# Shaping a nanobody against a TraG family protein

Our target is a TraG family protein from Oscillospiraceae, possibly just one domain of it. The site we are looking at is a helical surface and an adjoining loop.

Here is the target: MLYSILAFGLFMGKGGGGFDGYLAKFMVMSTPQMELSDRIHELEEQIPAIEKYHEFVAYHKKYTSLEGKAKTKYKSDFCYELDEYHKAYKKLIELFPDAHIPKLSKLKTELEKARTDYAQQSAERKALKKEADRLSRLAQQKRDSHRTLARYMENEQAAKRKKGQLE

And here is our starting nanobody: EVQLVESGGGLVQAGGSLGLSCSASGLTFSAYDYGWYRQAPGKQREFVARIYTDGDTKYADTVKGRFTISRDNAKNTVYLQMNSLKPEDTAVYYCSSVSADLTAYWGQGTLVTVSS

The predicted pose of the binder on its target:
């Protein structure tokens, strides 16, 4: 509740270099960063699954081309590789239910770009928070000085009234 | 030409049961894995259940214990028995087939509506 009210006010805030402006930018950037993180995780799951499928598919193709005793011997000789193929196939279909597998080079390029963008956004968010914290400290110092000055002016006005009455 | 034809969709009350069928033609039925997927309006298609050529099955967590997938190789038919239906099960249900060579086919879907 309070976080949502604060985020709404900061989102609707004015631009510029004030504390409210920097904090609003910091908060708005969290959504794009989460989307990038989600996509990176997805790619990190998809890429190894595609690689493993391609590593073992030749064993499956050889096995299916054989008949009789040769097939039985091949299964005995390569049971590990065939089992790994079966597991990779099942994982791949879970990730790509249409069996439309993107090119590995495209996914790897997308992953590298997403990681670079994430790192850049992280640096930008850190800089925004640092500047917002700096401006917050300066604003507090200004408010503290203003209160001190106001109290001093009140005391000085009180002293002037006393002086005028005693004359 | 490969064809997957779903049937058995309809309107059913919450808590009720419904059985879907998928008839496959134009392929060697026993060489394919089969699955059911569903898509509610405005949502992404989601996995429901799959049955593999080795007999293994897999279910989405949301349907586990309520839905059962099975196959009859003699009839070239895949079944999805849906029990204890909920309004959130309302969707168009699609039959799919996938070979180990990643050849895939899809049916046109059958609508299931679960009323409260």
């Amino acid at each position: 509740m309070l976080y949502s009210i604060l985020a709404f006010g900061l989102f609707m805030g004015k631009g510029g270099g004030g504390f409210d402006g920097y904090l609003a930018k910091f908060m708005v950037m969290s959504t794009p960063q989460m989307e990038l993180s989600d996509r990176i995780h997805e790619l990190e799951e998809q890429i190894p699954a595609i690689e493993k499928y391609h590593e073992f598919v030749a064993y499956h193709k050889k096995y299916t081309s054989l008949e009789g005793k040769a097939k039985t011997k091949y299964k005995s000789d390569f049971c590990y590789e065939l089992d790994e193929y079966h597991k990779a196939y099942k994982k791949l279909i879970e990730l790509f239910p249409d069996a439309h597998i993107p090119k590995l080079s495209k996914l790897k390029t997308e992953l590298e770009k997403a990681r670079t963008d994430y790192a850049q956004q992280s640096a930008e968010r850190k800089a925004l928070k640092k500047e917002a914290d700096r401006l917050s400290r300066l604003a507090q110092q200004k408010r503290d000085s203003h209160r001190t000055l106001a109290r001093y002016m009140e005391n000085e006005q009180a002293a002037k009234r006393k002086k005028g009455q005693l004359e | 030409e490969v064809q997957l034809v779903e049937s058995g969709g309809g309107l059913v009350q919450a808590g009720g049961s419904l059985g879907l069928s998928c008839s496959a033609s134009g392929l060697t039925f026993s060489a394919y894995d089969y699955g059911w997927y569903r898509q509610a309006p405005g949502k992404q298609r989601e996995f429901v259940a799959r049955i593999y050529t080795d007999g293994d099955t897999k279910y989405a967590d949301t349907v586990k214990g309520r839905f059962t997938i099975s196959r009859d190789n003699a009839k070239n038919t895949v079944y999805l028995q849906m029990n204890s239906l909920k309004p959130e099960d309302t969707a168009v249900y699609y039959c799919s087939s996938v070979s180990a060579d990643l050849t895939a086919y899809w049916g046109q879907g059958t609508l299931v509506t679960v009323s409260s």

Numbering runs sequentially along each chain, not by an antibody scheme. Every structure and every change in binding comes from computation, not experiment.

At the outset, the binder's CDR3 lies against target Tyr53, His60, Tyr85, Tyr89, Leu92, Ile93 and Ile101. CDR1 also touches target Tyr89, CDR2 reaches the charged Lys90 and Glu94, and the framework meets the target loop at Pro97 and Asp98. We compare each design with the best so far, which we call the template.

## 1. R50K and L102E

R50K with L102E, compared with the template, produces much looser predicted binding. Binder Arg50 normally rests on target Ile93, and Leu102 sits among target Tyr53, Tyr89, Leu92, Ile93 and Ile101. The variant has no reliable pose. Burying a charge in that greasy patch is probably costly, though we cannot separate the two substitutions.

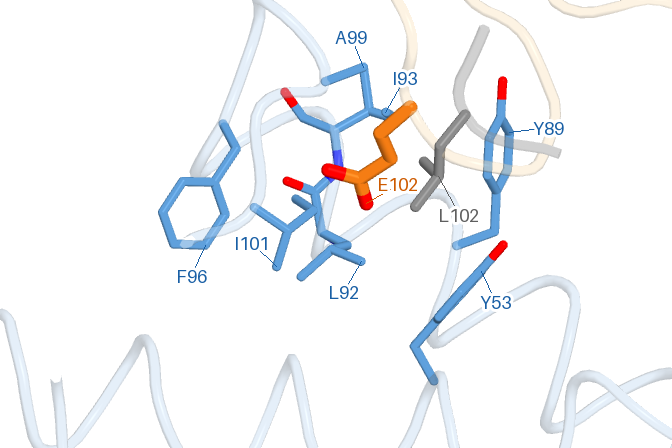
L102E on the earlier pose near target Tyr53, Tyr89 and Ile93, with the old side chain gray, the new one orange and target residues blue. Each close-up shows one of several predicted models, with close polar atoms joined by dashes; a bond that most other predictions lack is treated as absent in the text.

## 2. R50S

The R50S substitution sharply reduces predicted affinity for the target. No dependable complex emerges. Arginine's long side chain can cover a hydrophobic neighbor, and serine is probably too short to do that for target Ile93.

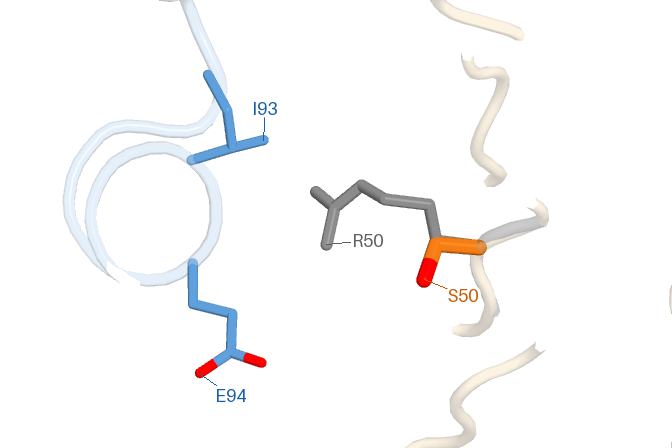
R50S on the earlier pose, beside target Ile93 and Glu94.

## 3. Y52S and A104H

Next we evaluate Y52S with A104H. This binder is predicted to bind far more weakly than the template. Binder Tyr52 lies against target Tyr89 and Lys90, while Ala104 only grazes target Asp98 and Ala99. Losing a ring or crowding the loop could each explain why the variant cannot be placed reliably.

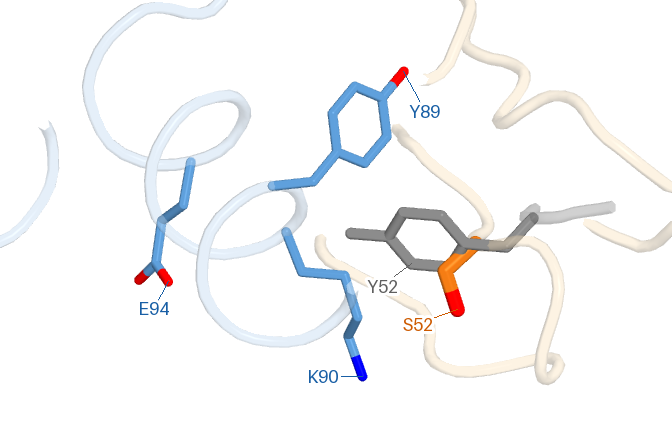
Y52S with target Tyr89, Lys90 and Glu94.

## 4. R50I and Y52Q

Next to the template, the R50I and Y52Q variant binds much worse in the model, and its position is uncertain. Both CDR2 residues normally cover the target helix, at Tyr89, Lys90 and Ile93. Isoleucine has less reach and glutamine has no ring, so either may be responsible.

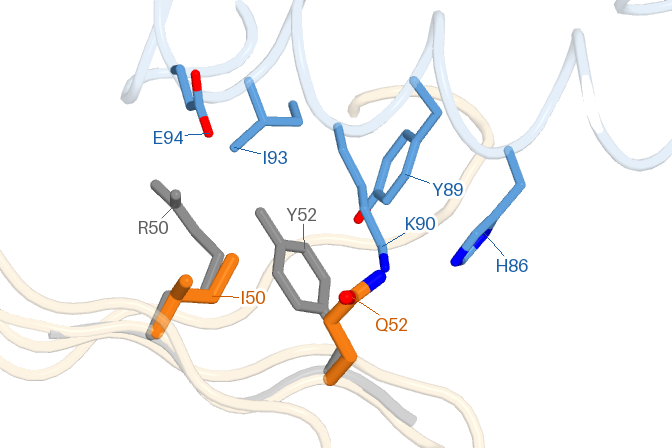
Y52Q and R50I on the earlier pose, near target Tyr89, Lys90 and Ile93.

## 5. Y52E

Of the template and the Y52E variant, the better predicted binder is the template, by far. You might expect glutamate to pair with target Lys90, but no convincing pose forms. The tyrosine's flat surface presumably matters more than another negative charge beside binder Asp54 and Asp56.

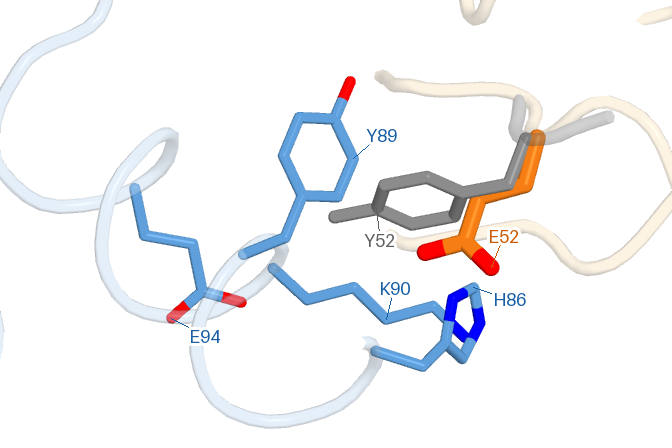
Y52E on the earlier pose, near target Tyr89 and Lys90.

## 6. D56E

D56E in the binder produces much tighter predicted binding than the template. Both acids form a salt bridge with target Lys90, but glutamate's extra carbon may let the interface settle more comfortably. Binder Asp101 gains a hydrogen bond to target His60, and binder Trp106 now meets target Pro97.

There are losses too: binder Tyr52 leaves target Tyr89, and binder Asp54 and Ala100 give up hydrogen bonds to target His86 and Tyr53, respectively. We carry D56E forward in the template.

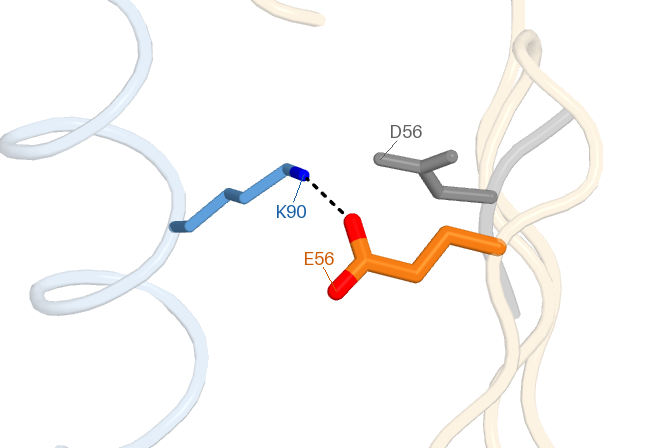
D56E beside target Lys90.

## 7. L102F

The L102F substitution greatly reduces predicted affinity. In this template, binder Leu102 contacts target Tyr53, Tyr89, Ala99 and Ile101. Phenylalanine seems chemically suitable, yet no reliable pose results. Perhaps CDR3, as it stands here, cannot seat the larger ring.

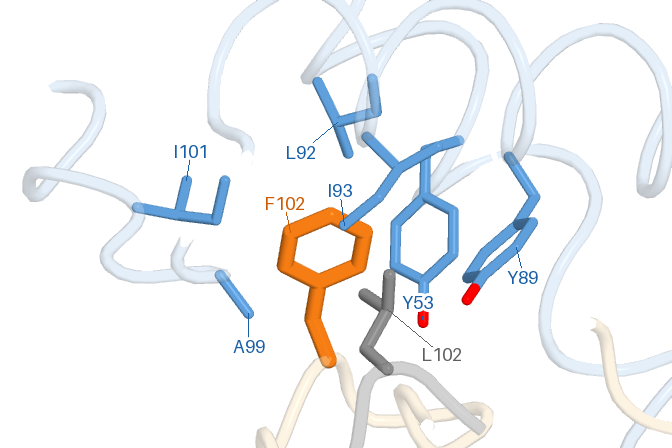
L102F among target Tyr53, Tyr89, Leu92, Ile93, Ala99 and Ile101.

## 8. D33I and Y52R

Now we try D33I with Y52R. This binder is expected to bind far more weakly than the template, and it lacks a clear pose. Isoleucine cannot make binder Asp33's side-chain hydrogen bond to target Tyr89. Arginine, meanwhile, brings positive charge to where binder Tyr52 rests on target Lys90. Either could hurt.

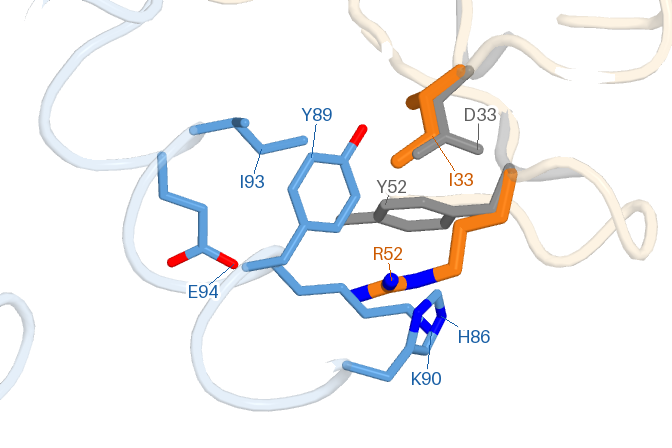
Y52R and D33I on the earlier pose, near target Tyr89 and Lys90.

## 9. A100P

Next to the template, the A100P variant is predicted to bind much worse. Binder Ala100 hydrogen-bonds through its backbone to target Tyr85. Proline lacks an amide hydrogen and restricts the backbone, which may be why no dependable complex remains.

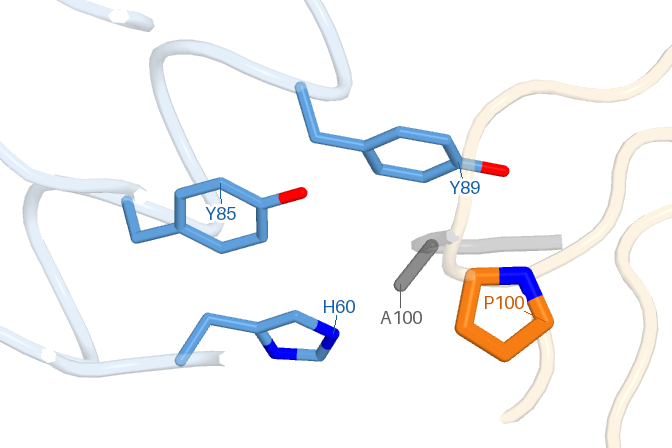
A100P on the earlier pose, near target His60, Tyr85 and Tyr89.

## 10. S99I

Between the template and the S99I variant, the prediction strongly favors the template. Binder Ser99 only brushes target Tyr89, so contacts do not explain the loss of a clear pose. A branched, hydrophobic side chain might disturb the shape of CDR3.

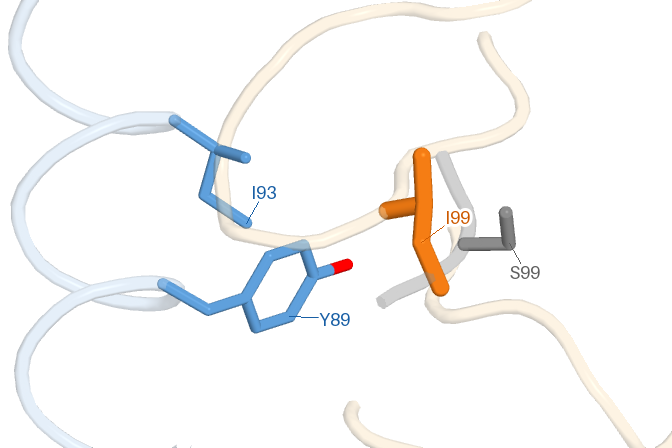
S99I on the earlier pose, near target Tyr89 and Ile93.

## 11. K58R and V98A

K58R with V98A produces much looser modelled binding than the template, with no trustworthy pose. Binder Lys58 forms a salt bridge with target Glu94, which arginine could in principle keep. Binder Val98 fits against target Tyr89 and Ile93, where alanine may leave a gap. Neither substitution is tested alone.

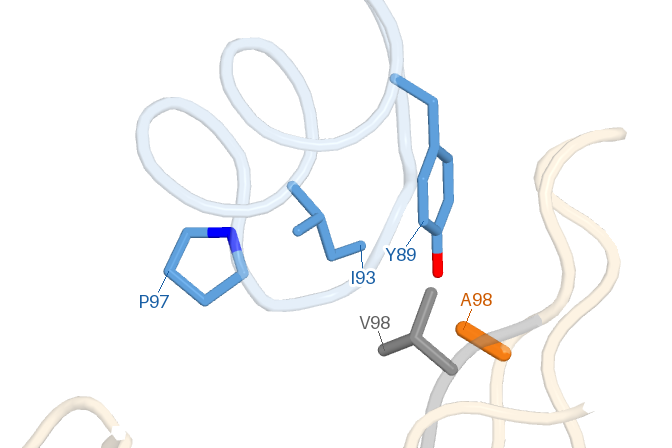
V98A with target Tyr89, Ile93 and Pro97.

## 12. V98I and L102F

Together, the V98I and L102F substitutions steeply reduce predicted affinity. Both add bulk near target Tyr89, and the binder cannot be placed with confidence. Since L102F alone already fares badly in this template, we learn little about isoleucine.

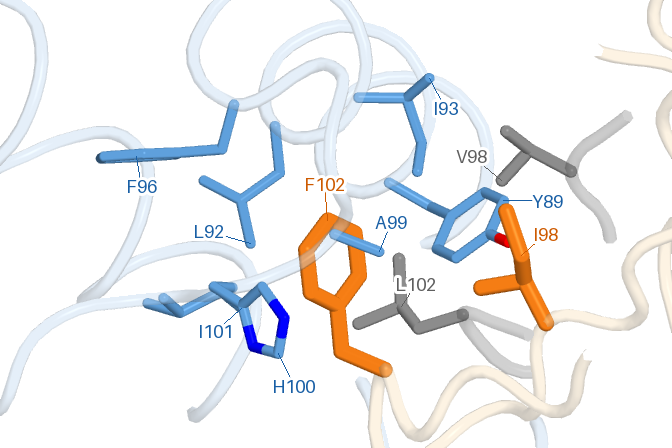
L102F and V98I near target Tyr89, Leu92, Ile93 and Ile101.

## 13. D33M

We evaluate D33M next. This binder is predicted to bind more weakly than the template. Like the aspartate, methionine touches target Tyr89, but it hydrogen-bonds through its backbone and also reaches target Ile93.

The pose shifts. Binder Tyr37 and Arg50 gain hydrogen bonds to the backbone of target Pro97, and binder Tyr52 meets target Ile93. However, binder Arg45 loses its salt bridge to target Asp98, Val98 its packing against target Tyr89, and Ala100 its bond to target Tyr85. Those losses apparently outweigh the gains.

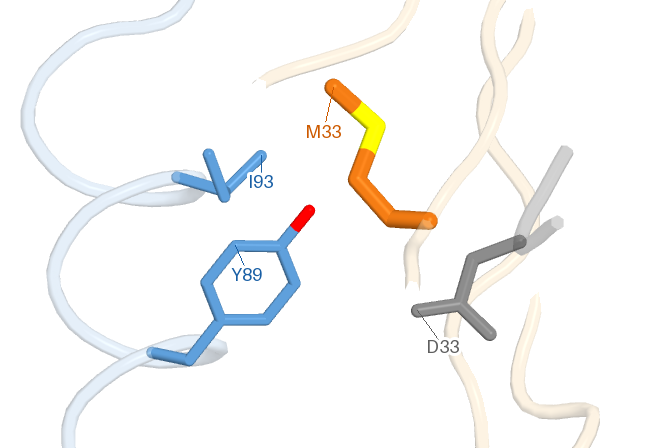
D33M beside target Tyr89 and Ile93.

## 14. D54G and A100M

Next to the template, the D54G and A100M variant is predicted to bind better. Binder Asp54 hardly touches target Lys90, and glycine makes no lasting contact. Met100 keeps alanine's backbone bond to target Tyr85, adds one to target His60, and nestles among target His60, Tyr85, His86 and Tyr89.

A flexible, nonpolar chain suits those rings and may explain the gain, although glycine could contribute. Both substitutions join the template.

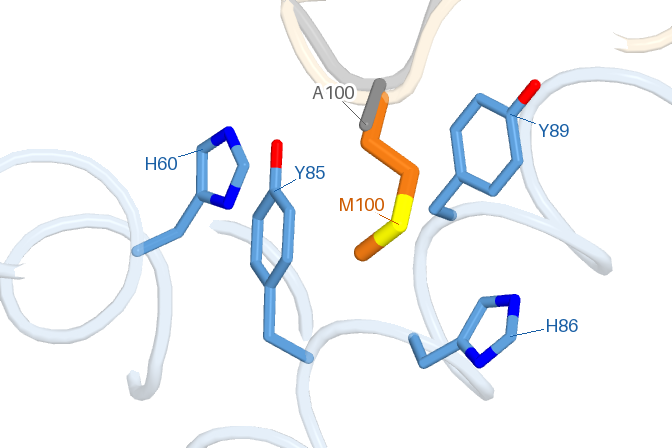
A100M among target His60, Tyr85, His86 and Tyr89.

## 15. R50Q and M100Y

Of the template and the R50Q and M100Y variant, the template is by far the better predicted binder. The variant has no settled pose. Glutamine may cover target Ile93 less well than arginine, and a rigid tyrosine may not fit between the target rings surrounding binder Met100.

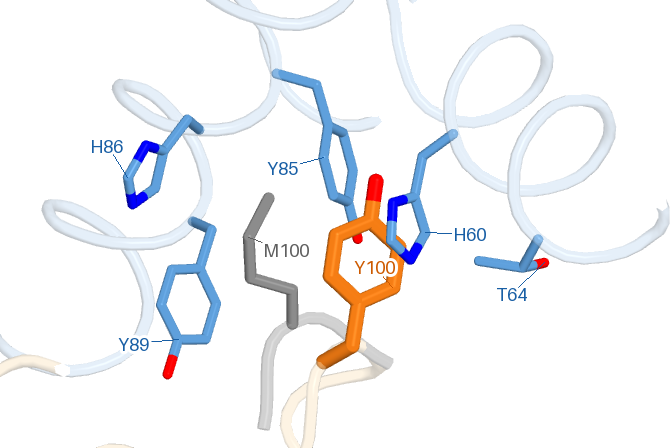
M100Y on the earlier pose, near target His60, Tyr85, His86 and Tyr89.

## 16. S99A and L102Y

S99A with L102Y produces much looser predicted binding than the template, and no clear pose. Binder Ser99 has little contact to lose. Tyrosine at 102 may push a hydroxyl into the hydrophobic patch by target Ala99 and Ile101, though an effect of alanine on CDR3 remains possible.

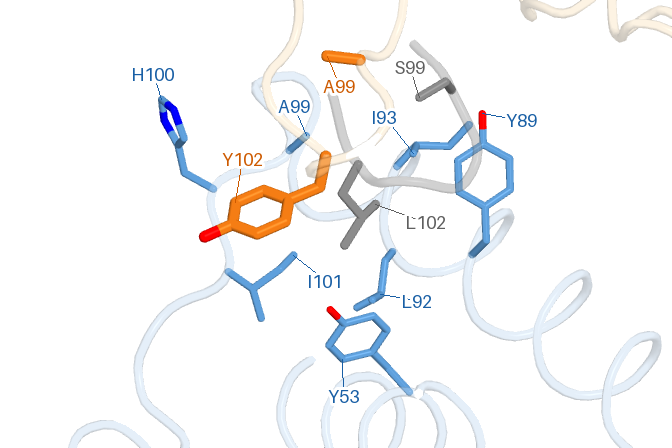
L102Y and S99A on the earlier pose, near target Tyr53, Tyr89 and Ile101.

## 17. S99N and L102F

The S99N and L102F substitutions together enhance predicted affinity. Binder Asn99, like serine, just skims target Tyr89. Phe102 keeps leucine's contacts with target Tyr53, Tyr89, Ala99 and Ile101, and adds Leu92 and Ile93.

Remember that L102F fares badly in designs 7 and 12. Asn99, or the intervening Gly54 and Met100, may help seat the ring, but we cannot tell which. We carry both substitutions forward.

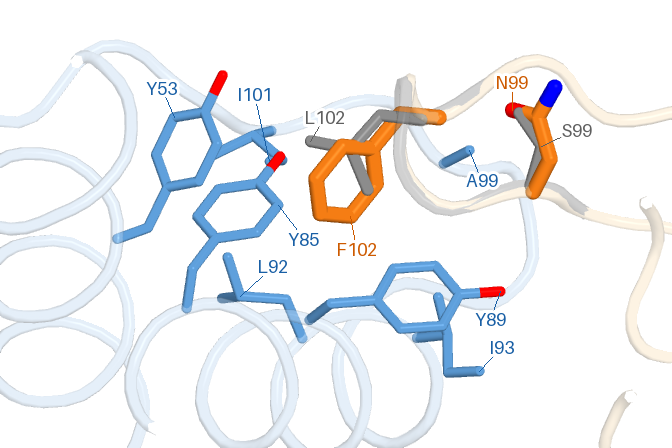
L102F and S99N near target Tyr53, Tyr89, Leu92, Ile93 and Ile101.

## 18. R50K and A104V

Now we evaluate R50K with A104V. This binder is expected to bind far more weakly than the template, with no reliable pose. Lysine keeps the charge but lacks arginine's flat end, which may matter against target Ile93. Valine could also crowd target Asp98 and Ala99, which binder Ala104 scarcely touches.

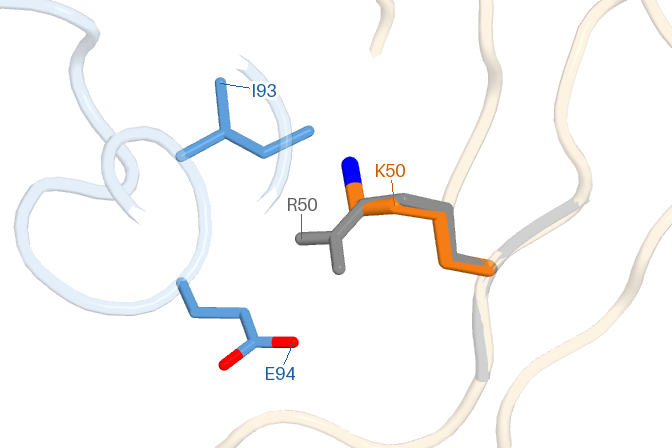
R50K on the earlier pose, beside target Ile93 and Glu94.

## What this target wants from a binder

Our best design is number 17, carrying D54G, D56E, S99N, A100M and L102F. It has a confidently modelled interface and is predicted to bind far better than the starting nanobody.

Here is its sequence: EVQLVESGGGLVQAGGSLGLSCSASGLTFSAYDYGWYRQAPGKQREFVARIYTGGETKYADTVKGRFTISRDNAKNTVYLQMNSLKPEDTAVYYCSSVNMDFTAYWGQGTLVTVSS

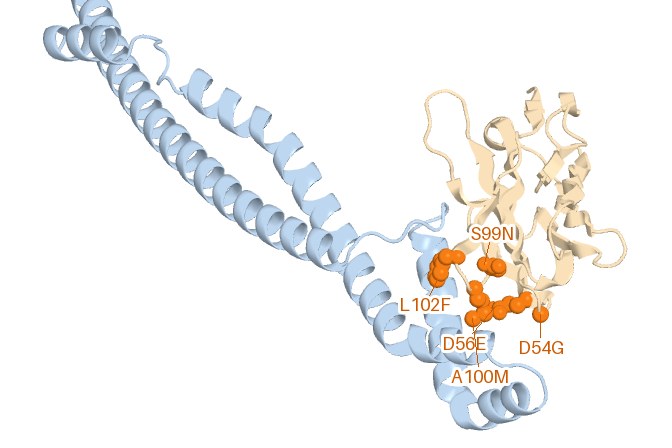
The final complex, with the target pale blue, the binder pale orange and side chains that differ from the start as orange spheres.

The predictions favor a nonpolar CDR3 core around target Tyr89 and Ile93: valine at binder position 98, flexible methionine at 100 and phenylalanine at 102. That ring succeeds only in the company of Gly54, Asn99 and Met100.

Around the core, they favor matched charges, with binder Glu56 facing target Lys90, Lys58 facing Glu94, and Arg45 facing Asp98. Binder Asp33 and Asp101 hydrogen-bond to target Tyr89 and His60, respectively, while binder Tyr37 and Trp106 cover target Pro97.

Finally, the predictions argue against replacing binder Asp33, Arg50 or Tyr52, and against isoleucine at 99 or proline at 100. Designs with polar groups at 102 or more bulk at 104 also fare poorly, though we only see those alongside other substitutions.